Researcher: The target is a phage protein, or possibly one domain of it: MTREEILALKPGKAFNVCVSEMIMGNRVVTDAIFGETEIYLSEHGETVFGRLQPYSEELTSARLVILKMADLGYTEASLWENEERPDVICRAALLTILDEQKGKKKRRSGAKLHIVK
The starting design is a 93-residue minibinder: GRLLSRPSFEFRGRDYSVVWDDEGLLYVLVRDPENPSRWEAALVYDYKEGKAELSEEPGVSKEELKEVLREAAERAVDEESREVALSALRALQ

In silico complex, binder last:
């Protein structure tokens, strides 16, 4: 996914799918009756199905993105704790992931403590 | 997350879910009654190539699969889901 594509995302389903797959580590499929569904493995290795969260549309869901990014070790997550716009949070997180992927050729130094919940 | 996409319906004591992805696959999933956290694919259908693969492991008959797909099509959340479910149903007939 390109920077231009991320910048063009609008709050809604496509944005939420992107967040679910690229940040939260879910697989998104469509349940024929219930709609978009997140599939992930639990801590015990069980397959879990959940309705696609409205990450780009609702602050409660966007805060899950902040928690996930912090858990993954991204210090940028602390910059978003006071942001109240879900799409801004999600876009910033996606750009952070994109920049990390590009930056693997340049190597980062320094470890960051993870916040354990 | 809590599982909100629970089996689309119960049929003859078993729970089913019909899911599909944008990569061209539809699955009919059936819950393992002896391991309720596990789901098995009774059908994998490639809706782009029109090819169906049935699995005998879950003990689901072809007629049961048709009933499941009819229900999914009838209760479909949107037009695309209905079309994919109907495509799978036609492939079994």
């Amino acid at each position: 996914m390109t920077r231009e594509e991320i910048l063009a995302l609008k709050p809604g389903k496509a944005f939420n799918v992107c967040v679910s797959e690229m940040i939260m580590g879910n697989r998104v499929v469509t349940d024929a009756i219930f709609g978009e569904t997140e599939i992930y493995l639990s801590e015990h290795g069980e397959t879990v199905f959940g309705r696609l969260q409205p990450y780009s549309e609702e602050l409660t869901s966007a805060r899950l993105v902040i928690l996930k990014m912090a858990d993954l070790g991204y210090t940028e997550a602390s910059l978003w704790e006071n942001e109240e716009r879900p799409d801004v949070i999600c876009r910033a997180a996606l750009l952070t992931i994109l920049d990390e992927q590009k930056g693997k050729k340049k190597r980062r130094s320094g470890a960051k403590l993870h916040i354990v919940k | 997350g809590r599982l909100l996409s629970r089996p689309s319906f119960e049929f003859r004591g078993r729970d089913y879910s019909v899911v599909w992805d944008d990569e061209g696959l539809l699955y009919v999933l059936v819950r393992d009654p002896e391991n309720p956290s596990r789901w098995e694919a009774a059908l994998v259908y490639d809706y782009k190539e029109g090819k169906a693969e049935l699995s005998e492991e879950p003990g689901v008959s072809k007629e049961e699969l048709k009933e499941v797909l009819r229900e999914a099509a009838e209760r479909a959340v949107d037009e695309e889901s209905r079309e994919v479910a109907l495509s799978a149903l036609r492939a079994l007939q």
Where do they meet?

Modeller: Mainly along the target's strands. Binder Val18 and Trp20 pair backbone to backbone with target Ala32 and Thr30, while other binder residues cover target Ile33, Phe49 and Arg27. All structures and binding outcomes here are computed, not measured. Mutated residues are always the binder's, and the residues they touch are the target's.

Researcher: What about isoleucine in place of both Leu4 and Val77, with valine in place of Ser81? Leu4 lies against Arg51, Val77 against Ala32 and Ile33, and Ser81 against Ala32.

Modeller: That mutant is predicted to bind far worse, with no reliable pose. Extra bulk around target Ala32 may cause crowding. The starting design stays.

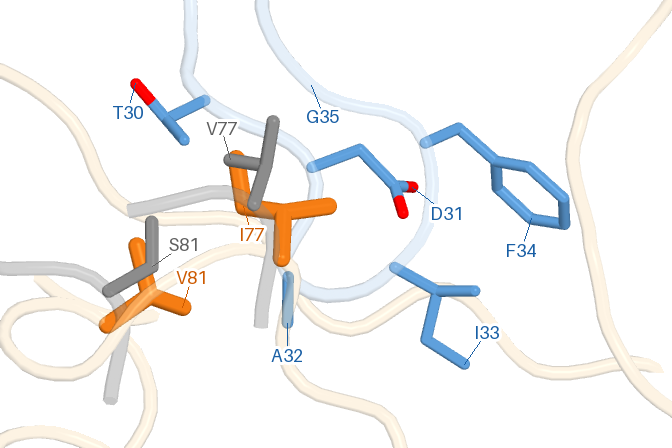
Isoleucine in place of Val77 and valine in place of Ser81 near target Ala32 and Ile33, with old side chains gray, new ones orange and target residues blue. Dashes in these pictures mark polar contacts in a single prediction; the discussion ignores those that don't recur across predictions.

Researcher: And tryptophan in place of Leu4, with phenylalanine in place of Trp39, a strand residue resting on Phe49?

Modeller: This is predicted to bind better and becomes the current lead. The pose shifts. Trp4 still meets Arg51, while Phe39 keeps Phe49 and adds packing and a backbone hydrogen bond with Thr47. Binder Ser37 trades its hydrogen bond to Glu46 for backbone pairing with Thr47. The smaller ring may let the strands approach, though either mutation could be responsible.

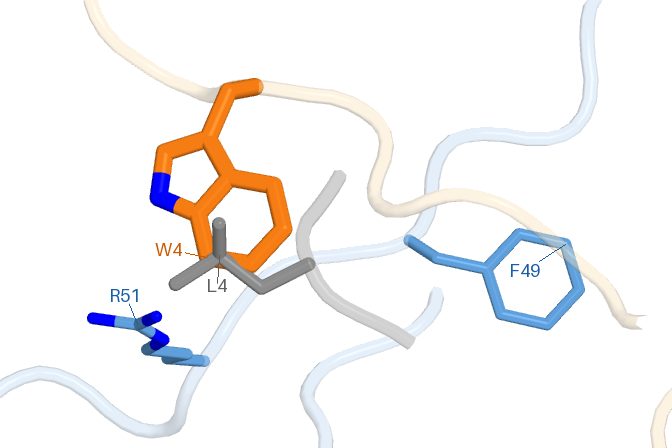
Tryptophan in place of Leu4, by target Phe49 and Arg51.

Researcher: Glycine in place of Leu3 and arginine in place of Glu57? Neither loop residue has a steady contact.

Modeller: The mutant is predicted to bind worse. Gly3 grazes Val48 and Arg57 stays free. The pose moves and binder Ser37 loses Glu46 and Thr47, suggesting an indirect cost.

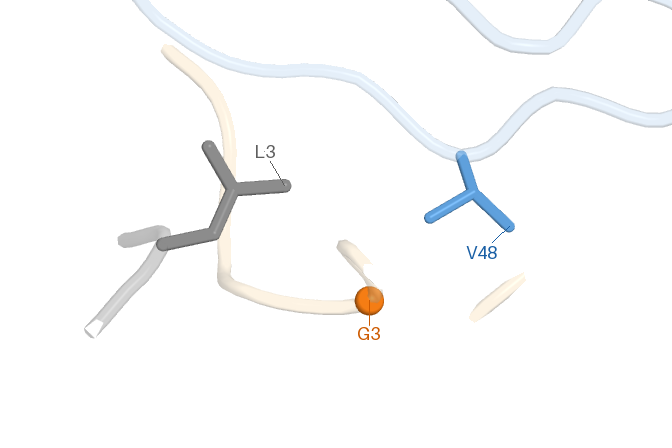
Glycine in place of Leu3, near target Val48.

Researcher: Methionine in place of Ser5, asparagine in place of Arg6 and alanine in place of Asp21? Ser5 pairs with Phe49's backbone, Arg6 brushes that residue, and Asp21 forms a salt bridge with Arg27.

Modeller: It is predicted to bind far worse, and no dependable pose emerges. Alanine cannot form that salt bridge, which may contribute.

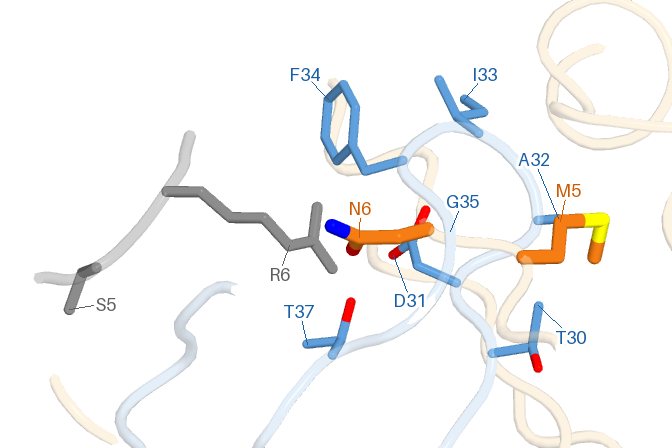
Methionine in place of Ser5 and asparagine in place of Arg6, overlaid on the earlier pose near target Thr30 to Gly35.

Researcher: Threonine in place of Pro7, which skims Phe34, and glycine in place of Ser37, which holds Glu46 and Thr47?

Modeller: These are predicted to bind far worse together, leaving the pose uncertain. Both mutations add backbone freedom, which could loosen the contacting loops.

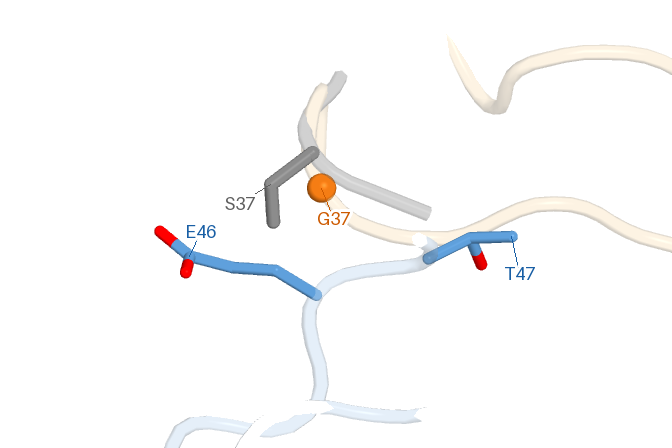
Glycine in place of Ser37, overlaid on the earlier pose by target Glu46 and Thr47.

Researcher: Glycine in place of Leu3, arginine in place of Glu40 on a strand, and leucine in place of Val84 in a helix? None steadily touches the target.

Modeller: This mutant is predicted to bind better, so it is now the current lead. Gly3 just reaches Gly50, Arg40 and Leu84 make no steady contact, and binder Arg38 stops packing on Gly45. The contacts don't explain the gain. Gly3 also appeared in a losing mutant, so its partners seem to matter.

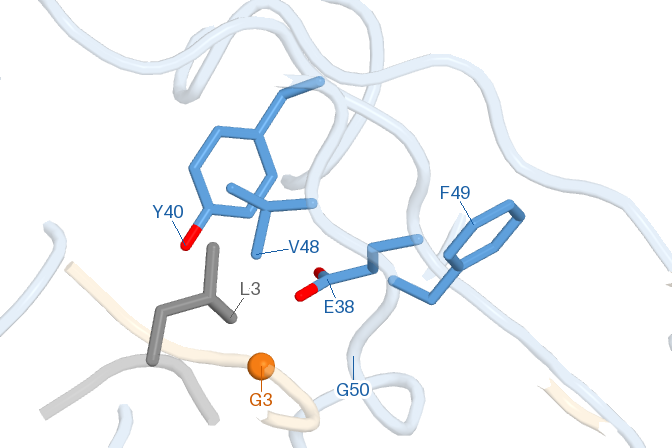
Glycine in place of Leu3, near target Val48, Phe49 and Gly50.

Researcher: Glutamate in place of Arg2, tyrosine in place of Ser8 and proline in place of Val77? Arg2 forms a salt bridge with target Glu38, Ser8 grazes Phe34, and Val77 pairs with Ala32's backbone while covering Ala32, Ile33 and Gly35.

Modeller: The combination is predicted to bind far worse, without a credible pose. Glutamate could repel Glu38, and proline has no backbone amide hydrogen to donate.

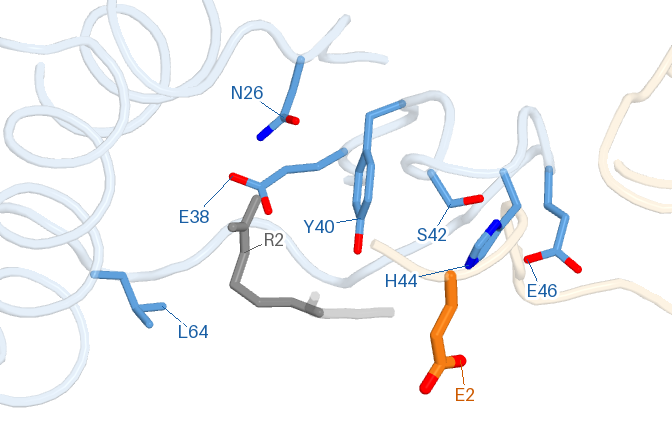
Glutamate in place of Arg2, overlaid on the earlier pose near target Glu38 and Tyr40.

Researcher: Asparagine in place of Ser8, with leucine in place of Arg38? That loop arginine lies on Leu41 and hydrogen-bonds to Gly45's backbone.

Modeller: The pair is predicted to bind worse. Asn8 still skims Phe34, and binder Pro7 gains Phe49, but Leu38 loses touch and binder Phe39 drops its hydrogen bond to Thr47. Arginine's reach and polar tip may help secure this edge.

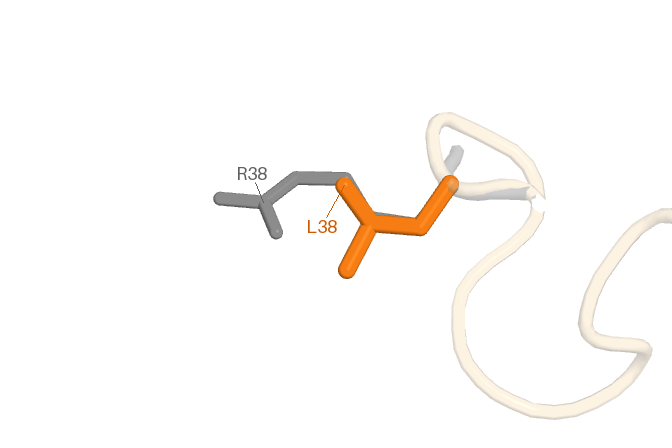
Leucine in place of Arg38, with no target residue close enough to draw.

Researcher: Tyrosine in place of Arg38, aspartate in place of Phe39, and threonine in place of Val77? Those touch Leu41, Phe49 and Ala32, respectively, among others.

Modeller: This one is predicted to bind far worse. Tyr38 and Asp39 move to target Val116, and binder Ser37 loses its contacts. Thr77 keeps the backbone bond but packs only against Ile33. A charged aspartate probably makes a poor cover for Phe49.

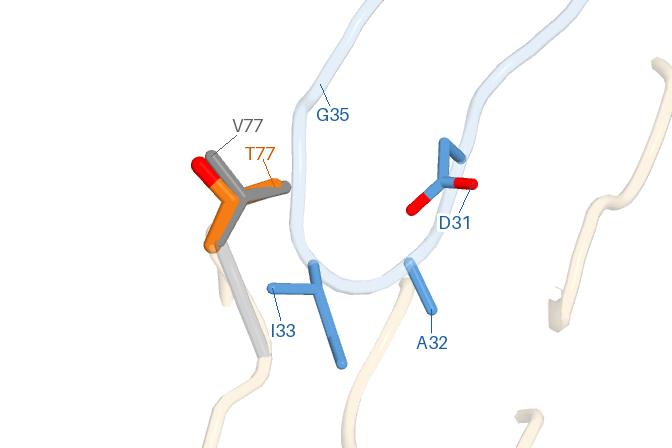
Threonine in place of Val77, near target Ala32, Ile33 and Gly35.

Researcher: Phenylalanine in place of Leu29, glutamate in place of Arg75, and tyrosine in place of Val77? Leu29 meets Phe49, and the others flank Ile33.

Modeller: The mutant is predicted to bind far worse and has no convincing placement. The rings may be too large for these spots.

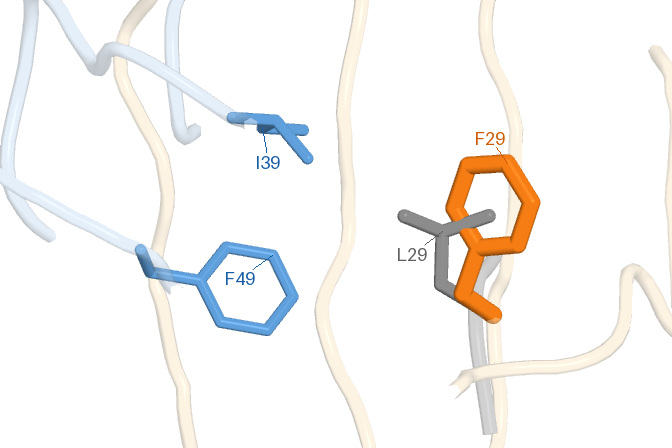
Phenylalanine in place of Leu29, overlaid on the earlier pose by target Ile39 and Phe49.

Researcher: Aspartate in place of Ser37, beside Glu46 and Thr47, and valine in place of Ala76, which brushes Ala32?

Modeller: Together they are predicted to bind far worse. Val76 settles against Ala32, but Asp37 disengages and binder Ser17 loses Phe49. Repulsion from Glu46 is plausible, though the earlier glycine mutant hints that serine offers more than neutrality.

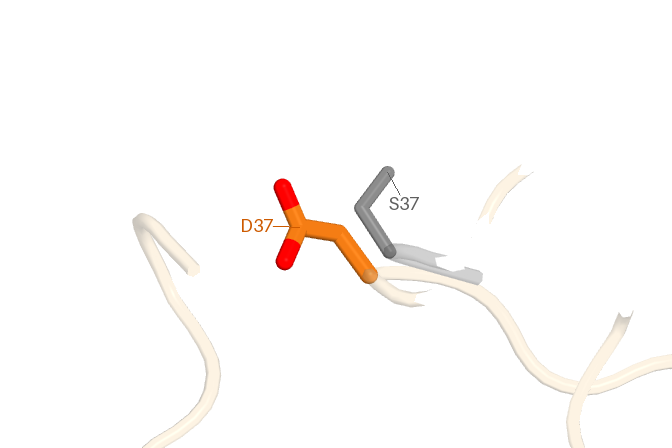
Aspartate in place of Ser37, with no target residue within drawing range.

Researcher: Leucine in place of Trp4, phenylalanine in place of Val19 and threonine in place of Val77? Trp4 now only skims Val48 through Arg51, Val19 sits on target Val29 and Asp31, and Val77 on Ala32.

Modeller: It is predicted to bind far worse, with the pose unresolved. A ring at position 19 might push the paired strands apart.

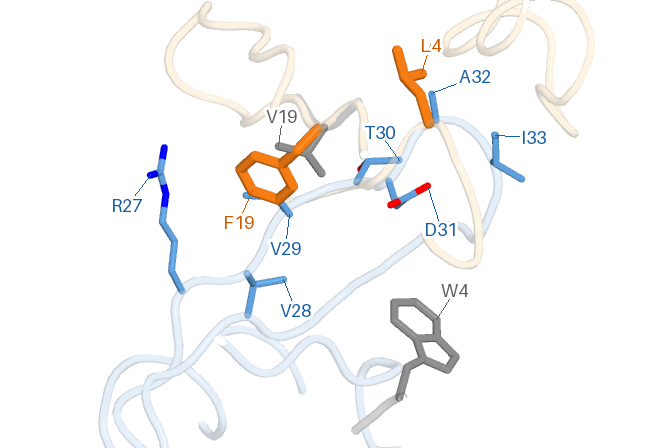
Phenylalanine in place of Val19 and leucine in place of Trp4, overlaid on the earlier pose near target Val29 and Asp31.

Researcher: Leucine in place of both Phe11 and Phe39, plus proline in place of Val77? Phe11 has no steady contact, Phe39 covers Thr47 and Phe49, and Val77 pairs with Ala32.

Modeller: Again the mutant is predicted to bind far worse, with no trustworthy pose. Losing the aromatic contact or disturbing the backbone pairing could each matter.

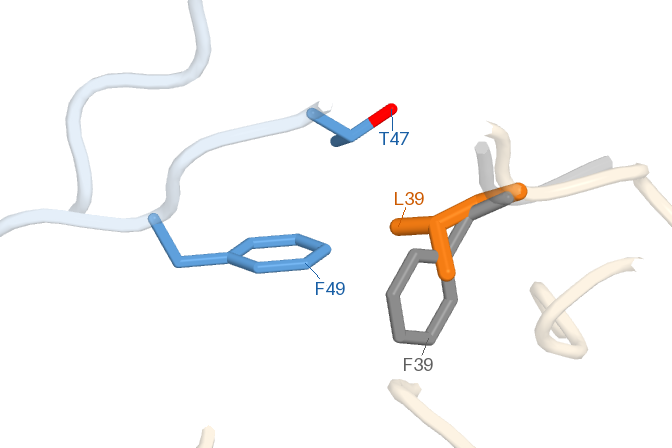
Leucine in place of Phe39, overlaid on the earlier pose by target Thr47 and Phe49.

Researcher: Leucine in place of both Trp4 and Ser81, and alanine in place of Val18? Trp4 lies lightly near Phe49, and the other two press on Ala32.

Modeller: This is predicted to bind far worse, and its placement is unclear. Alanine favors strands less than valine, and leucine may crowd Ala32.

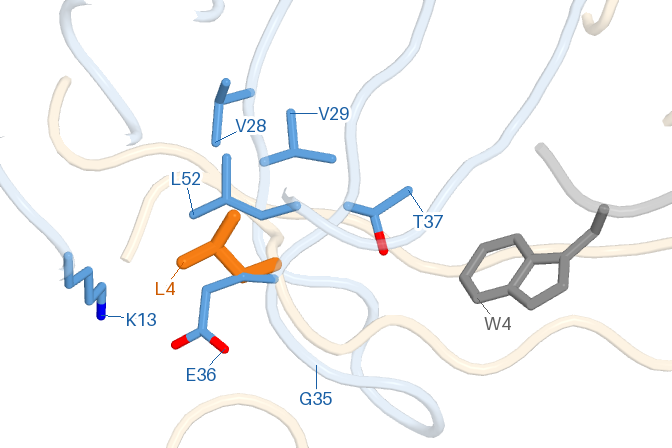
Leucine in place of Trp4, overlaid on the earlier pose near target Val28, Val29 and Leu52.

Researcher: Tryptophan in place of Gly1, valine in place of Arg6 and tyrosine in place of Trp20? Gly1 is free, Arg6 grazes Phe34, and Trp20 pairs with Thr30 and rests on it.

Modeller: The mutant is predicted to bind far worse, in a different pose. Trp1 lands on target Val29, Ile39 and Phe49, while Val6 and Tyr20 have no steady contact. The new hydrophobic contact may compete with the original arrangement.

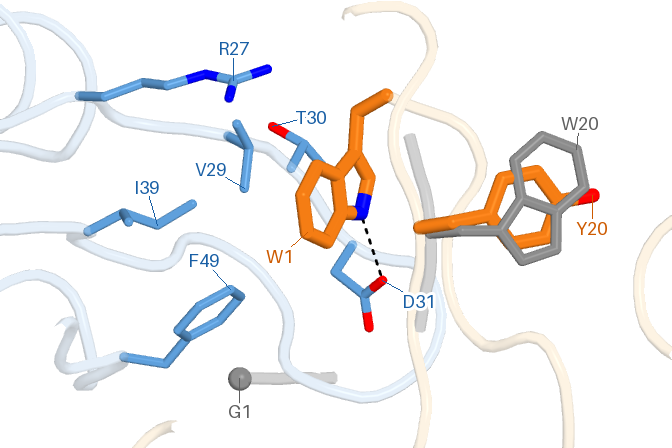
Tryptophan in place of Gly1 and tyrosine in place of Trp20, with target Val29, Thr30, Ile39 and Phe49.

Researcher: Alanine in place of Gly3, tyrosine in place of Val19 and leucine in place of Phe39? They sit by Gly50, Val29 and Thr47, respectively.

Modeller: These are predicted to bind far worse and dock differently. Ala3 brushes Ala32, and Tyr19 and Leu39 both meet Phe34 and Phe49. As with phenylalanine, a ring at position 19 may not fit the original pairing.

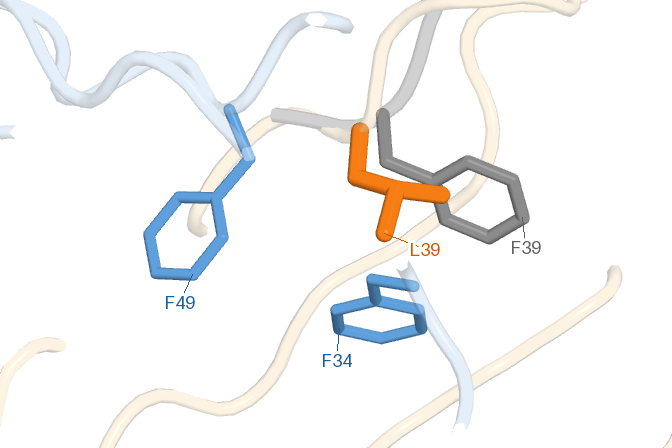
Leucine in place of Phe39, by target Phe34 and Phe49.

Researcher: Methionine in place of the free Gly1, tyrosine in place of Arg38, by Leu41 and Gly45, and isoleucine in place of Arg75, by Ile33?

Modeller: That mutant is predicted to bind far worse, with no settled pose. Both arginines' long, flexible side chains may be hard to replace.

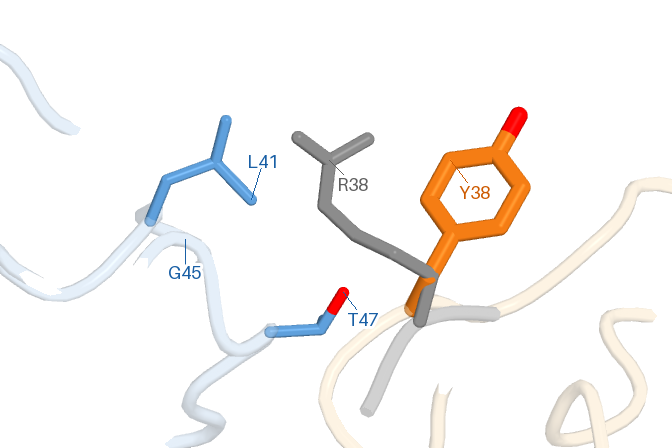
Tyrosine in place of Arg38, overlaid on the earlier pose near target Leu41, Gly45 and Thr47.

Researcher: Asparagine in place of Trp4, proline in place of Arg6 and alanine in place of Tyr27? The first two touch only lightly, while Tyr27 lies against target Arg27 and hydrogen-bonds to it.

Modeller: It is predicted to bind far worse. Asn4 skims Phe49 and Gly50, and Pro6 rests on Phe49, but Ala27 reaches nothing. Binder Ser17 loses Phe49 and Arg38 loses Leu41. Removing tyrosine's ring and hydroxyl probably contributes.

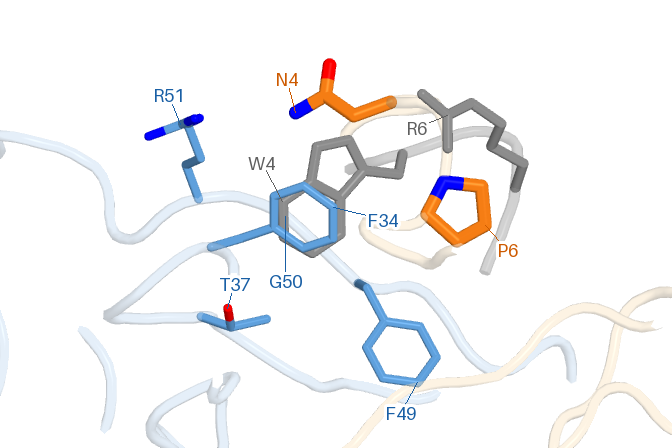
Asparagine in place of Trp4 and proline in place of Arg6, near target Phe49 and Gly50.

Researcher: Alanine in place of both Ser8 and Val77, with aspartate in place of Ser17? Ser8 grazes Phe34, Val77 covers Ala32, Ile33 and Gly35, and Ser17 meets Phe49.

Modeller: The mutant is predicted to bind far worse. Ala8 still grazes Phe34, and Ala77 keeps the backbone bond but packs only on Ile33. Asp17 sits near target Asp31, so repulsion may compound the thinner packing.

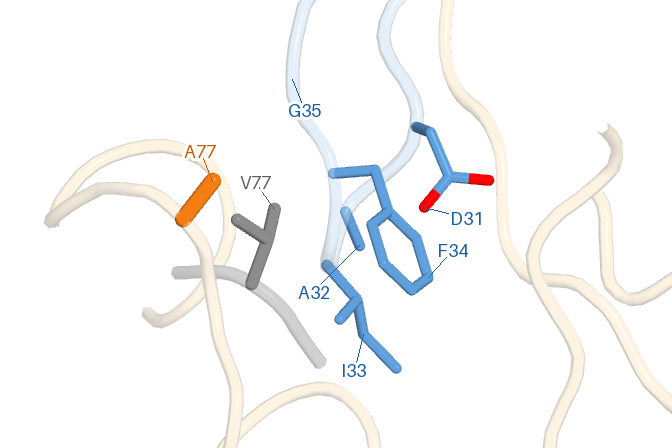
Alanine in place of Val77, near target Ala32, Ile33 and Gly35.

Researcher: Which design comes out best?

Modeller: The current lead, carrying Gly3, Trp4, Phe39, Arg40 and Leu84. It is predicted to bind far better than the start, with a confidently modelled interface. Its sequence is: GRGWSRPSFEFRGRDYSVVWDDEGLLYVLVRDPENPSRFRAALVYDYKEGKAELSEEPGVSKEELKEVLREAAERAVDEESRELALSALRALQ

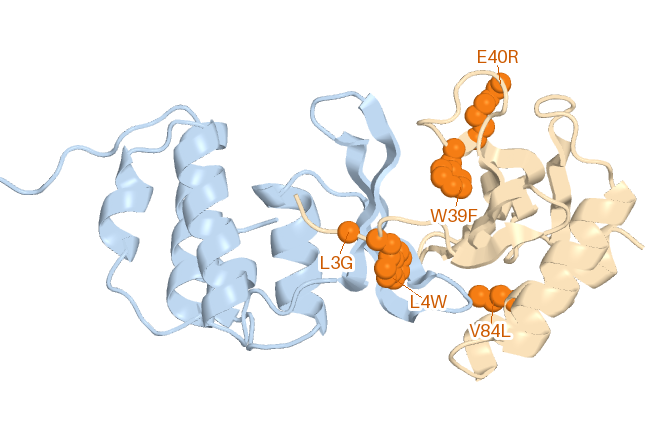
The final complex, with the target pale blue, the binder pale orange and side chains that differ from the start as orange spheres.

Researcher: What does this target want from a binder?

Modeller: The predictions favor backbone pairing, from binder Val18, Trp20 and Val77 to target Thr30 and Ala32, and from binder Ser37 to target Thr47. They favor compact side chains at binder positions 19, 77 and 81, with Phe39 and Leu29 covering target Phe49, and Phe9 and Arg75 against target Ile33. Around the rim, binder Asp21 and Tyr27 suit target Arg27, binder Arg2 complements target Glu38, and binder Arg38 reaches target Leu41 and Gly45.

They disfavor acidic residues facing target Asp31, Glu38 or Glu46, rings at binder position 19, and every tested replacement of Val77. Since each mutant combines several mutations, these preferences remain inferences.